Side-chain changes in a nanobody against a Janibacter melonis MpsC family protein

The starting design is a 124-residue nanobody (VHH) that sits across a helix and a neighboring strand of its target, the Na-translocating system protein MpsC family protein from Janibacter melonis. Every structure and binding outcome here comes from computation, and nothing has been measured.

Target sequence: MSATTGDRPVPAPAHRASPRPLGEWKQEILRVYNQVNKEVAGLGVTRQRVHVEDDHLLVVATHHRLPALATITAADPSLGRRADVAVIDAGKALLRARLVDELGIGVLSVLKDYDPVAEVAATVVLLGAPLPVTGRGASRGPDDTVVGTPPMC

Starting nanobody: QVQLVESGGGLVQPGGSLRLSCAASGFIEDIYLMAWFRQAPGKEREGVSWLFVDDGSPTYVDSVKDRFTISRHNANNTVYLQMNMLKPEDTAIYYCAADPYLSNLNDPGSYRYWGQGTQVTVSS

Modelled complex:
Amino acid sequence: MSATTGDRPVPAPAHRASPRPLGEWKQEILRVYNQVNKEVAGLGVTRQRVHVEDDHLLVVATHHRLPALATITAADPSLGRRADVAVIDAGKALLRARLVDELGIGVLSVLKDYDPVAEVAATVVLLGAPLPVTGRGASRGPDDTVVGTPPMC
Amino acid sequence: QVQLVESGGGLVQPGGSLRLSCAASGFIEDIYLMAWFRQAPGKEREGVSWLFVDDGSPTYVDSVKDRFTISRHNANNTVYLQMNMLKPEDTAIYYCAADPYLSNLNDPGSYRYWGQGTQVTVSS
């Protein structure tokens, strides 16, 4: 067994990816997240959102629970809970692998939970550094000078 | 319930420009994504451009990336598609779409709200 000593933490993984506009990052992350859910649960997400911050990605998604897990839970709630956790852990492992391998993202950790009643998942991907973003990724049109929120003092 | 109304379509010569508008009204506070799709005769509806409402970041299909610009006017909840250097292959009905979430960016079945469409014709 190899363990990190208490004296020196493992360095955070670096991004291997080239810079991209933020919208392209979001598009690729959403595609990968959906593919992972399809591979793990047989169905992709029903809905998802991604929020990108300097130190993490947050994905909020809905997807149907595997019907077999509902059947198992009805017969044996303890086994149902263990099966739900196993599906979550498989999803976290595959998501980490795909973000690293396909998108070149340096991942420190993946945190995830799934509420099987509401069919909602929240996933946080912790990053060692901000995603490399090019340009402004301008979201405003040339006409956005007409109205704005008043400045806060 | 959200209503989307497109405008700005028309007939233009190759190399010309058009600006499409999509005015959103109704219960819009949870909209996460606004998008433009297009459908040419005999083809499937395909995504063109997307705007992530939370941070205003845009993305585009490769064939329009250097020619089209999606933008938003915050106060009136209107999204624009500025289309420059138009080609005959851009001829299509252009649809505005919106959704509170998204499972697949380029899947029309993933979007809850649609406009009626506006015709863009690029012809000499």
């Amino acid at each position: 067994m190899s363990a990190t000593t208490g004296d020196r933490p493992v360095p955070a993984p670096a991004h291997r990816a080239s810079p991209r506009p933020l919208g392209e990052w979001k598009q690729e992350i959403l595609r990968v997240y959906n593919q992972v859910n399809k591979e793990v649960a047989g169905l992709g997400v029903t809905r998802q959102r991604v929020h990108v911050e300097d130190d993490h990605l947050l994905v909020v998604a809905t997807h149907h629970r595997l019907p077999a897990l509902a059947t198992i839970t009805a017969a044996d709630p303890s086994l149902g809970r263990r099966a739900d956790v196993a599906v979550i852990d498989a999803g976290k492992a595959l998501l980490r692998a795909r973000l690293v391998d396909e998108l070149g993202i340096g991942v420190l950790s993946v945190l995830k939970d799934y509420d099987p009643v509401a069919e909602v998942a929240a996933t946080v991907v912790l990053l060692g550094a901000p995603l490399p973003v090019t340009g402004r990724g301008a979201s405003r049109g040339p006409d956005d000078t007409v109205v704005g929120t008043p400045p806060m003092c | 319930q959200v209503q989307l109304v497109e405008s700005g379509g028309g007939l233009v010569q190759p190399g010309g420009s058009l600006r499409l508008s999509c005015a959103a009204s109704g219960f819009i506070e949870d909209i996460y994504l606004m998008a433009w799709f297009r459908q040419a005769p005999g083809k499937e509806r395909e995504g063109v451009s997307w705007l992530f409402v939370d941070d205003g970041s845009p993305t585009y299909v490769d064939s329009v990336k250097d020619r089209f610009t999606i933008s938003r006017h915050n106060a009136n909840n209107t999204v624009y598609l500025q289309m420059n250097m138009l080609k005959p292959e851009d001829t299509a009905i252009y649809y505005c779409a919106a959704d509170p979430y998204l499972s697949n960016l380029n899947d029309p079945g993933s979007y809850r709200y649609w406009g009626q469409g506006t015709q863009v014709t690029v012809s000499s």

The binder's CDR2 covers the helix: F52 rests on target G23, K26 and L30, while D54 and D55 both form salt bridges with target K26. CDR3 follows the strand, with binder Y101 against target R47, Q48 and R49. CDR1 also reaches target R49, and framework K65 pairs with target E24. Further contacts run from CDR2 and the framework to a loop near the target's C-terminus.

Each candidate is made from the best design so far, called the parent, and is compared with it. All changes are in the binder.

1. What does F52L do in CDR2? Result: The candidate is far less likely to bind, by the model. In the parent, the phenyl ring lies against G23, K26 and L30 of the target helix. With leucine, no reliable binding arrangement emerges, so there are no new contacts to compare. A glycine leaves an open patch on a helix, and a broad ring probably covers it better than a smaller, branched side chain. F52 stays.

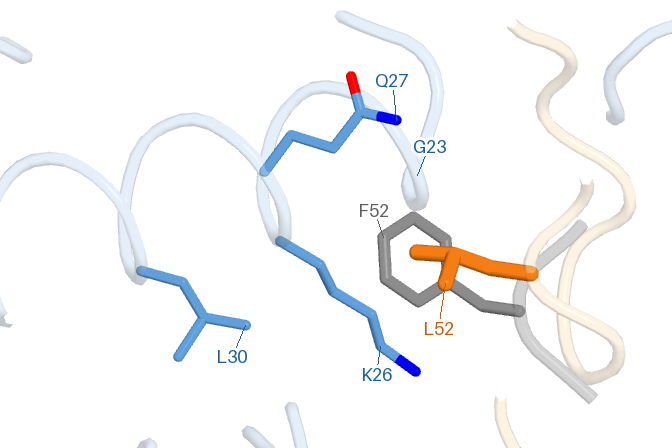
F52L is shown with target G23, K26, Q27 and L30, with the old side chain in gray, the new one in orange and the target residues in blue. Here and below, any dashes link polar atoms that lie close in one sampled model; only those that persist from model to model count as bonds in the text.

2. How does D54S, also in CDR2, affect the design? Result: Predicted affinity decreases sharply. The aspartate forms a salt bridge with target K26, and it both touches and hydrogen-bonds to target H51. The serine candidate cannot be placed on the target with confidence. Serine is shorter and uncharged, so it plausibly fails to hold these two partners. The parent keeps D54.

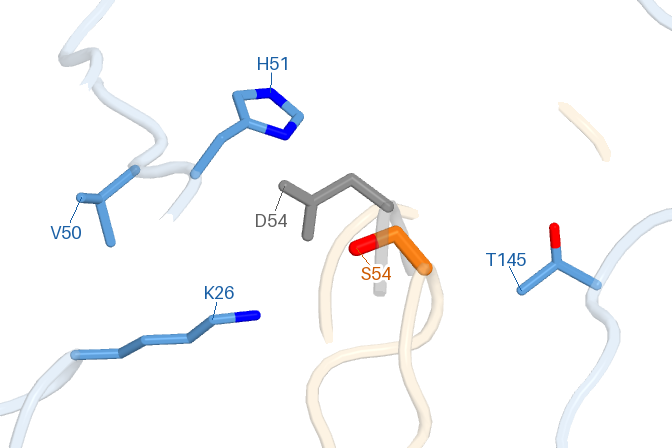
D54S is shown with target K26, V50, H51 and T145.

3. What happens when D30W puts a large aromatic side chain in CDR1? Result: Predicted affinity is about unchanged. D30 hydrogen-bonds to target R49 through its backbone, whereas W30 only grazes that residue. The binder shifts, and its framework residues S71 and H73 lose contact with target R140 and D143, respectively. Neither the acid at position 30 nor those loop contacts appear essential. The change is not kept.

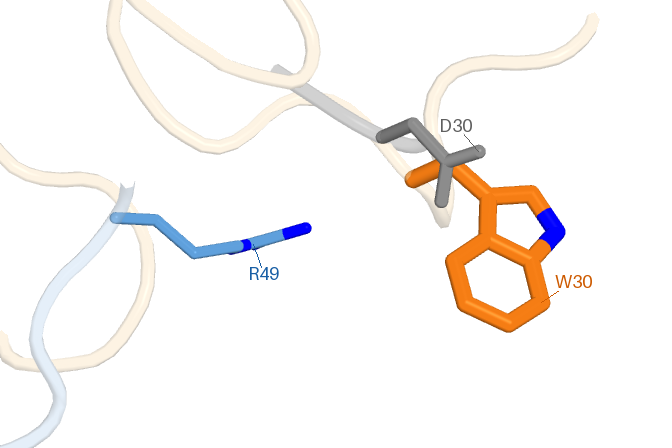
D30W is shown beside target R49.

4. How does the flexible side chain of F52M fare? Result: The change is computed to be strongly unfavorable. The ring that covers target G23, K26 and L30 is gone, and the model finds no dependable placement for the binder. Methionine and leucine are both hydrophobic, so their shared outcome suggests that this site needs the size or flat shape of phenylalanine as well. F52 remains.

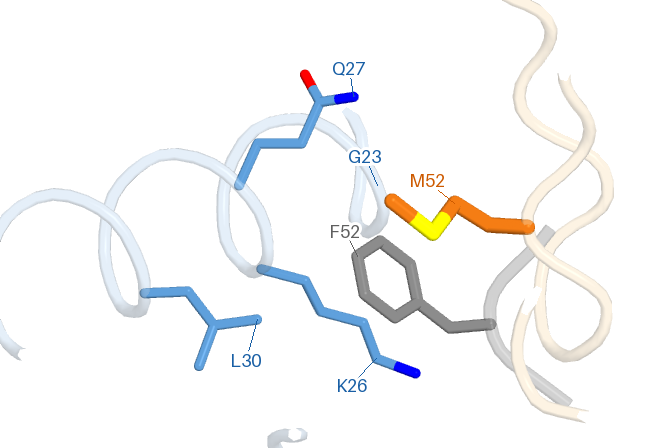
F52M is shown with target G23, K26, Q27 and L30.

5. What follows from P58T in CDR2? Result: The candidate is more likely to bind, by the model. Proline rests against G137 in the target's C-terminal loop, while threonine makes only glancing contact with target G23, E24 and A138. Binder S71 and H73 again lose their contacts with target R140 and D143. Replacing proline frees the backbone and may help CDR2 settle by the helix, although the contacts alone do not explain the gain. The P58T candidate becomes the parent.

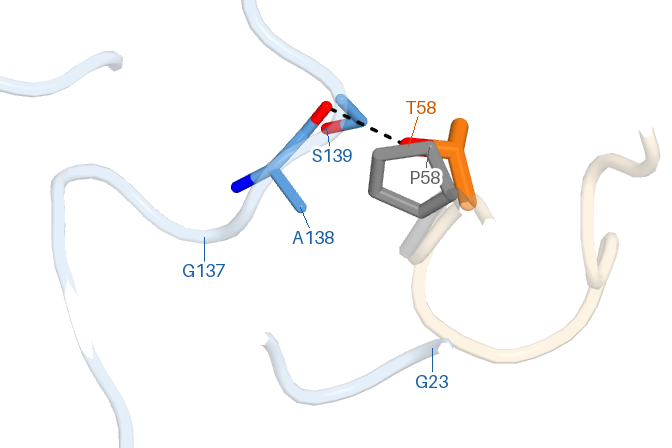
P58T is shown with target G23, G137, A138 and S139.

6. What is the effect of D55Q, which exchanges a CDR2 acid for a longer amide? Result: It is predicted to be very harmful. D55 forms a salt bridge with target K26. In a shifted pose, glutamine touches target L22, K26 and H51, and it hydrogen-bonds to target K26 and the backbone of target V52. These added contacts apparently cannot make up for the lost charge pairing, so touching more of the target is no guarantee of improvement. D55 is retained.

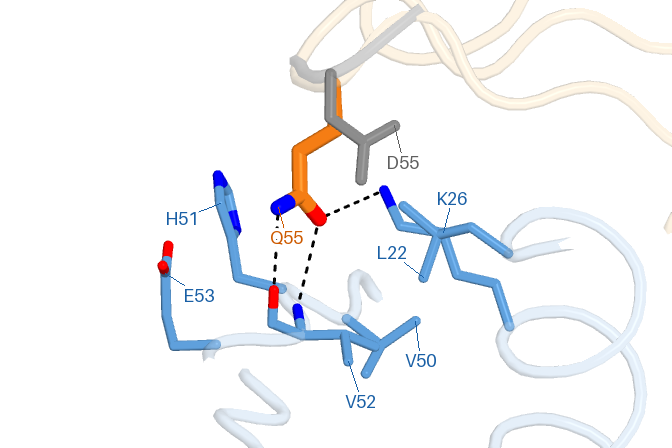
D55Q is shown with target L22, K26, V50, H51, V52 and E53.

7. How does the design respond to V53T in CDR2? Result: Predicted affinity increases. Neither valine nor threonine keeps a consistent contact with the target, so direct contacts offer no explanation. Threonine has a similar branched shape, with a hydroxyl in place of a methyl group. The pose moves, and the effect may pass through the neighboring binder residues F52 and D54. V53T joins P58T in the parent.

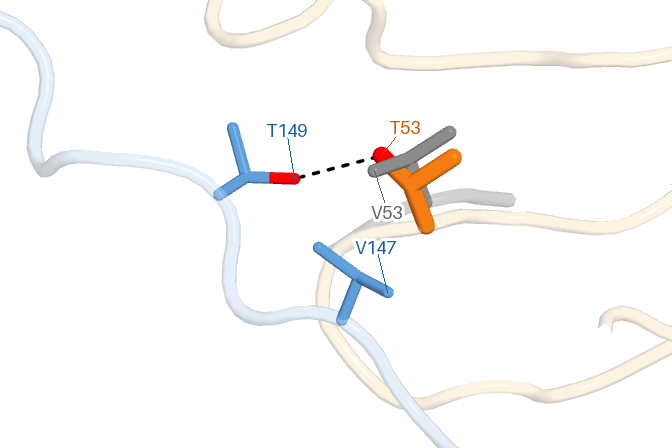
V53T is shown with target V147 and T149.

8. What comes of enlarging a CDR3 ring with Y101W? Result: The change is computed to be favorable. Tryptophan keeps the tyrosine's contacts with target R47, Q48 and R49 and also reaches target V60. The binder repositions, and its S103 loses contact with target V45. The larger indole probably covers more of the long arginine side chains while adding hydrophobic contact with V60. Y101W is carried forward.

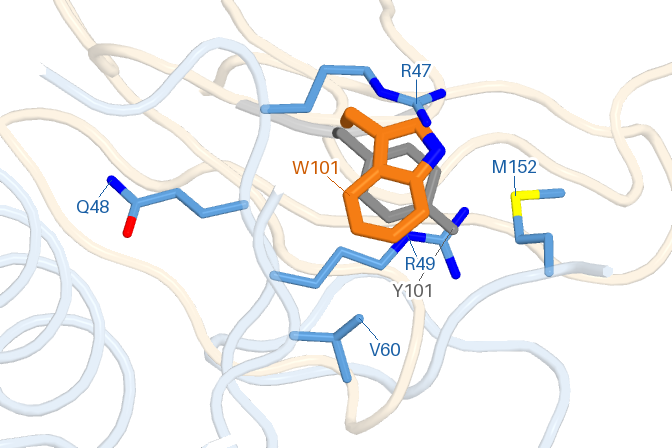
Y101W is shown with target R47, Q48, R49, V60 and M152.

9. What does shortening a CDR1 side chain with I28V do? Result: By the model, the candidate is about as likely to bind as its parent. Neither residue has a lasting contact with the target. Although the pose shifts, removing one carbon away from the contact surface seems to matter little. The parent keeps I28.

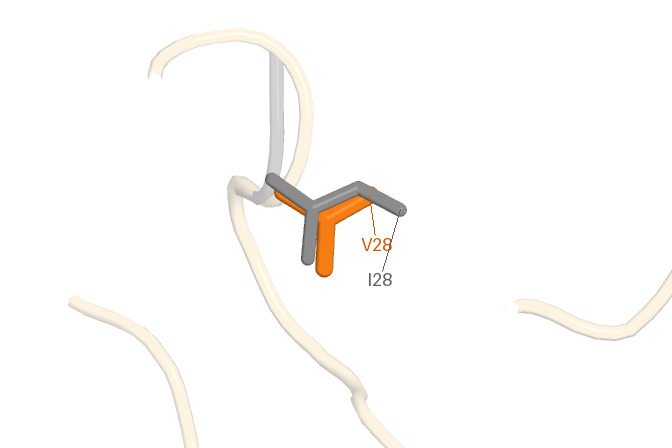
I28V is shown with the old binder laid onto the new pose and no target residue near enough to draw.

10. How does G56A, which adds a methyl group in CDR2, turn out? Result: It is predicted to be harmless, with no clear benefit. In the parent, glycine brushes target G148, T149 and P150, whereas alanine has no persistent target contact. Those light touches on the C-terminal loop probably contribute little. G56 stays.

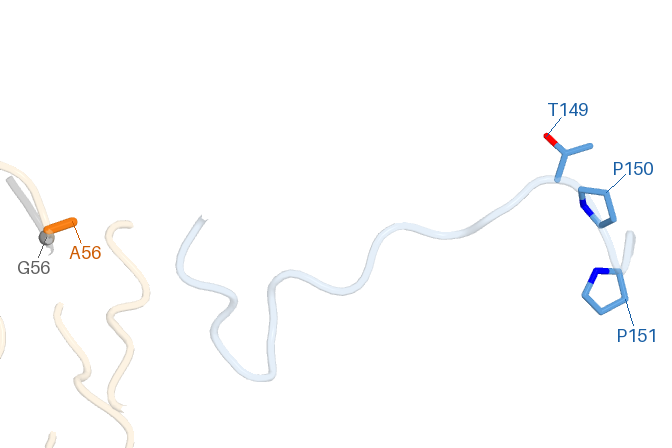
G56A is shown with target T149, P150 and P151.

11. What is the outcome of S103N in CDR3? Result: Predicted affinity stays about level. Both residues hydrogen-bond to target Q48 through their own backbone. With a shift in pose, asparagine also touches target T46 and hydrogen-bonds to the backbone of target V45. The new bond may only repay the cost of taking a polar amide out of water. The change is not adopted.

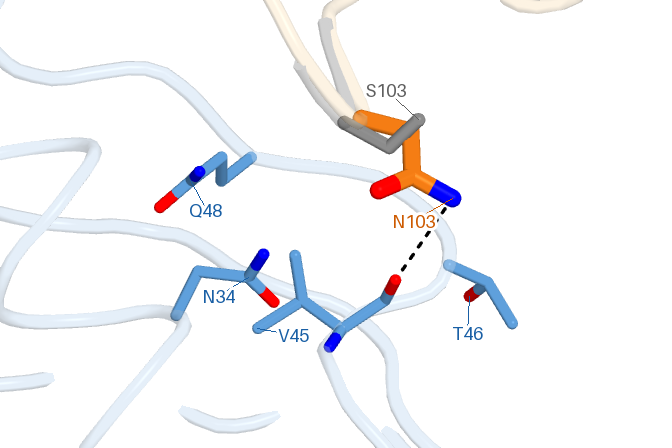
S103N is shown with target N34, V45, T46 and Q48.

12. Where does L51M, at the start of CDR2, leave the design? Result: The change is computed to be roughly neutral. The pose moves, but neither leucine nor methionine engages the target consistently. One hydrophobic side chain seems able to stand in for the other here. L51 remains in the parent.

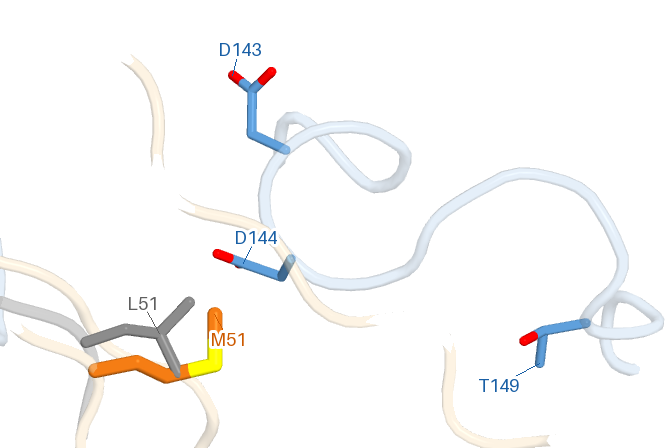
L51M is shown with target D143, D144 and T149.

13. What happens when D54N replaces the acid with an amide of similar size? Result: Predicted affinity decreases. Asparagine hydrogen-bonds to target K26 and H51, but the salt bridge to K26 and the packing against H51 are lost. The shifted pose adds a bond from the N54 backbone to target R140 and brings binder S103 against target V45. The setback is smaller than with D54S, which suggests that aspartate's shape and hydrogen bonding do part of the work and its charge adds more. D54 is kept.

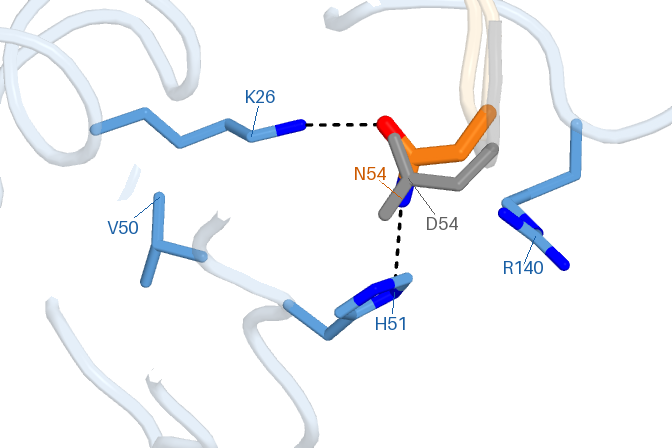
D54N is shown with target K26, V50, H51 and R140.

14. How does N106P, which places a proline in CDR3, fare? Result: The model makes binding about as likely as before. Neither residue holds a regular contact with the target, though the pose changes. The loop appears to accept proline's restricted backbone without profiting from it. The parent retains N106.

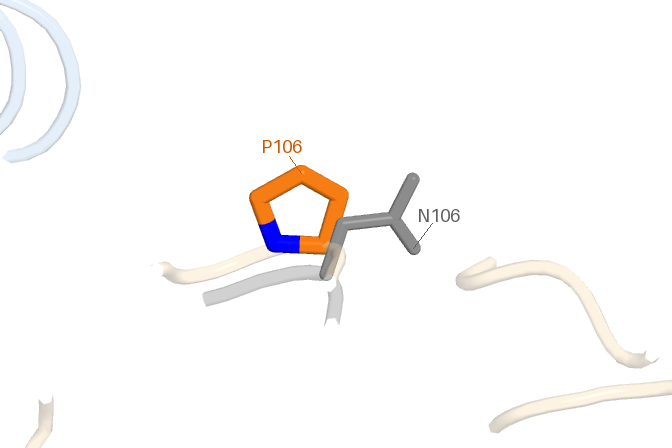
N106P is shown with no target residue close enough to be drawn.

15. What does moving a side-chain branch in CDR3 with L102I do? Result: The change is predicted to be helpful. Isoleucine keeps the backbone-to-backbone hydrogen bond with target Q48 but gives up leucine's contact with target L30. Next door, the backbone of binder S103 regains a hydrogen bond to target N34 that is also seen in the starting design. Branching close to the backbone favors an extended conformation, which may align this stretch better with the target. L102I is kept.

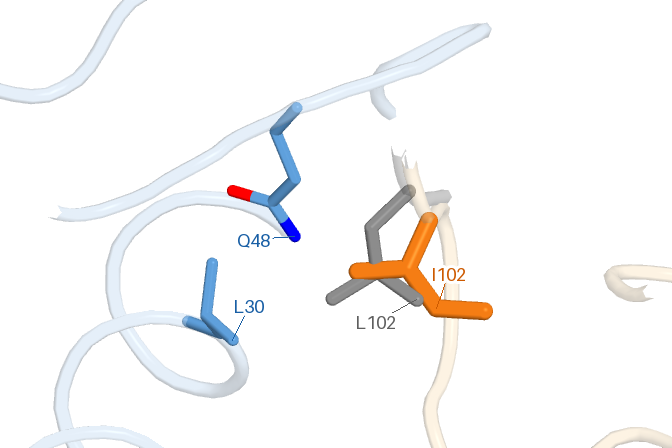
L102I is shown with target L30 and Q48.

The best design overall is V53T + P58T + Y101W + L102I. By the model, it is far more likely to bind than the starting design, and its interface is predicted with confidence.

Final nanobody: QVQLVESGGGLVQPGGSLRLSCAASGFIEDIYLMAWFRQAPGKEREGVSWLFTDDGSTTYVDSVKDRFTISRHNANNTVYLQMNMLKPEDTAIYYCAADPWISNLNDPGSYRYWGQGTQVTVSS

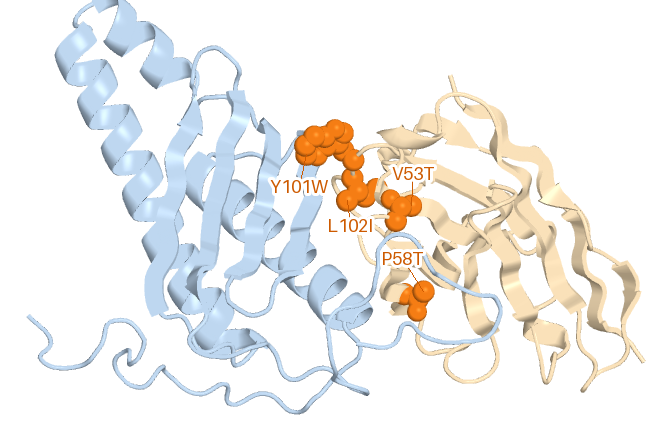
The whole final complex is shown with the target in pale blue, the binder in pale orange and the side chains of V53T + P58T + Y101W + L102I as orange spheres.

On the target helix, the predictions favor an aromatic ring and a pair of acids from the binder. F52 covers target G23, K26 and L30, while D54 and D55 pair with target K26, and D54 also holds target H51. The substitutions to avoid are aliphatic side chains at binder position 52 and neutral ones at 54 or 55. Every such change tried lowers predicted affinity, even when it adds contacts.

Along the target strand, the predictions favor a large aromatic at binder position 101, where tryptophan spans target R47, Q48 and R49 and reaches V60. Isoleucine is preferred to leucine at 102, with the backbones of binder residues 102 and 103 bonding to target Q48 and that of 103 also to target N34. Threonine is favored at binder positions 53 and 58, probably for indirect reasons, since neither presses firmly on the target. Binder positions 28, 30, 51, 56, 103 and 106 each tolerate the one substitution tried, with no clear predicted gain.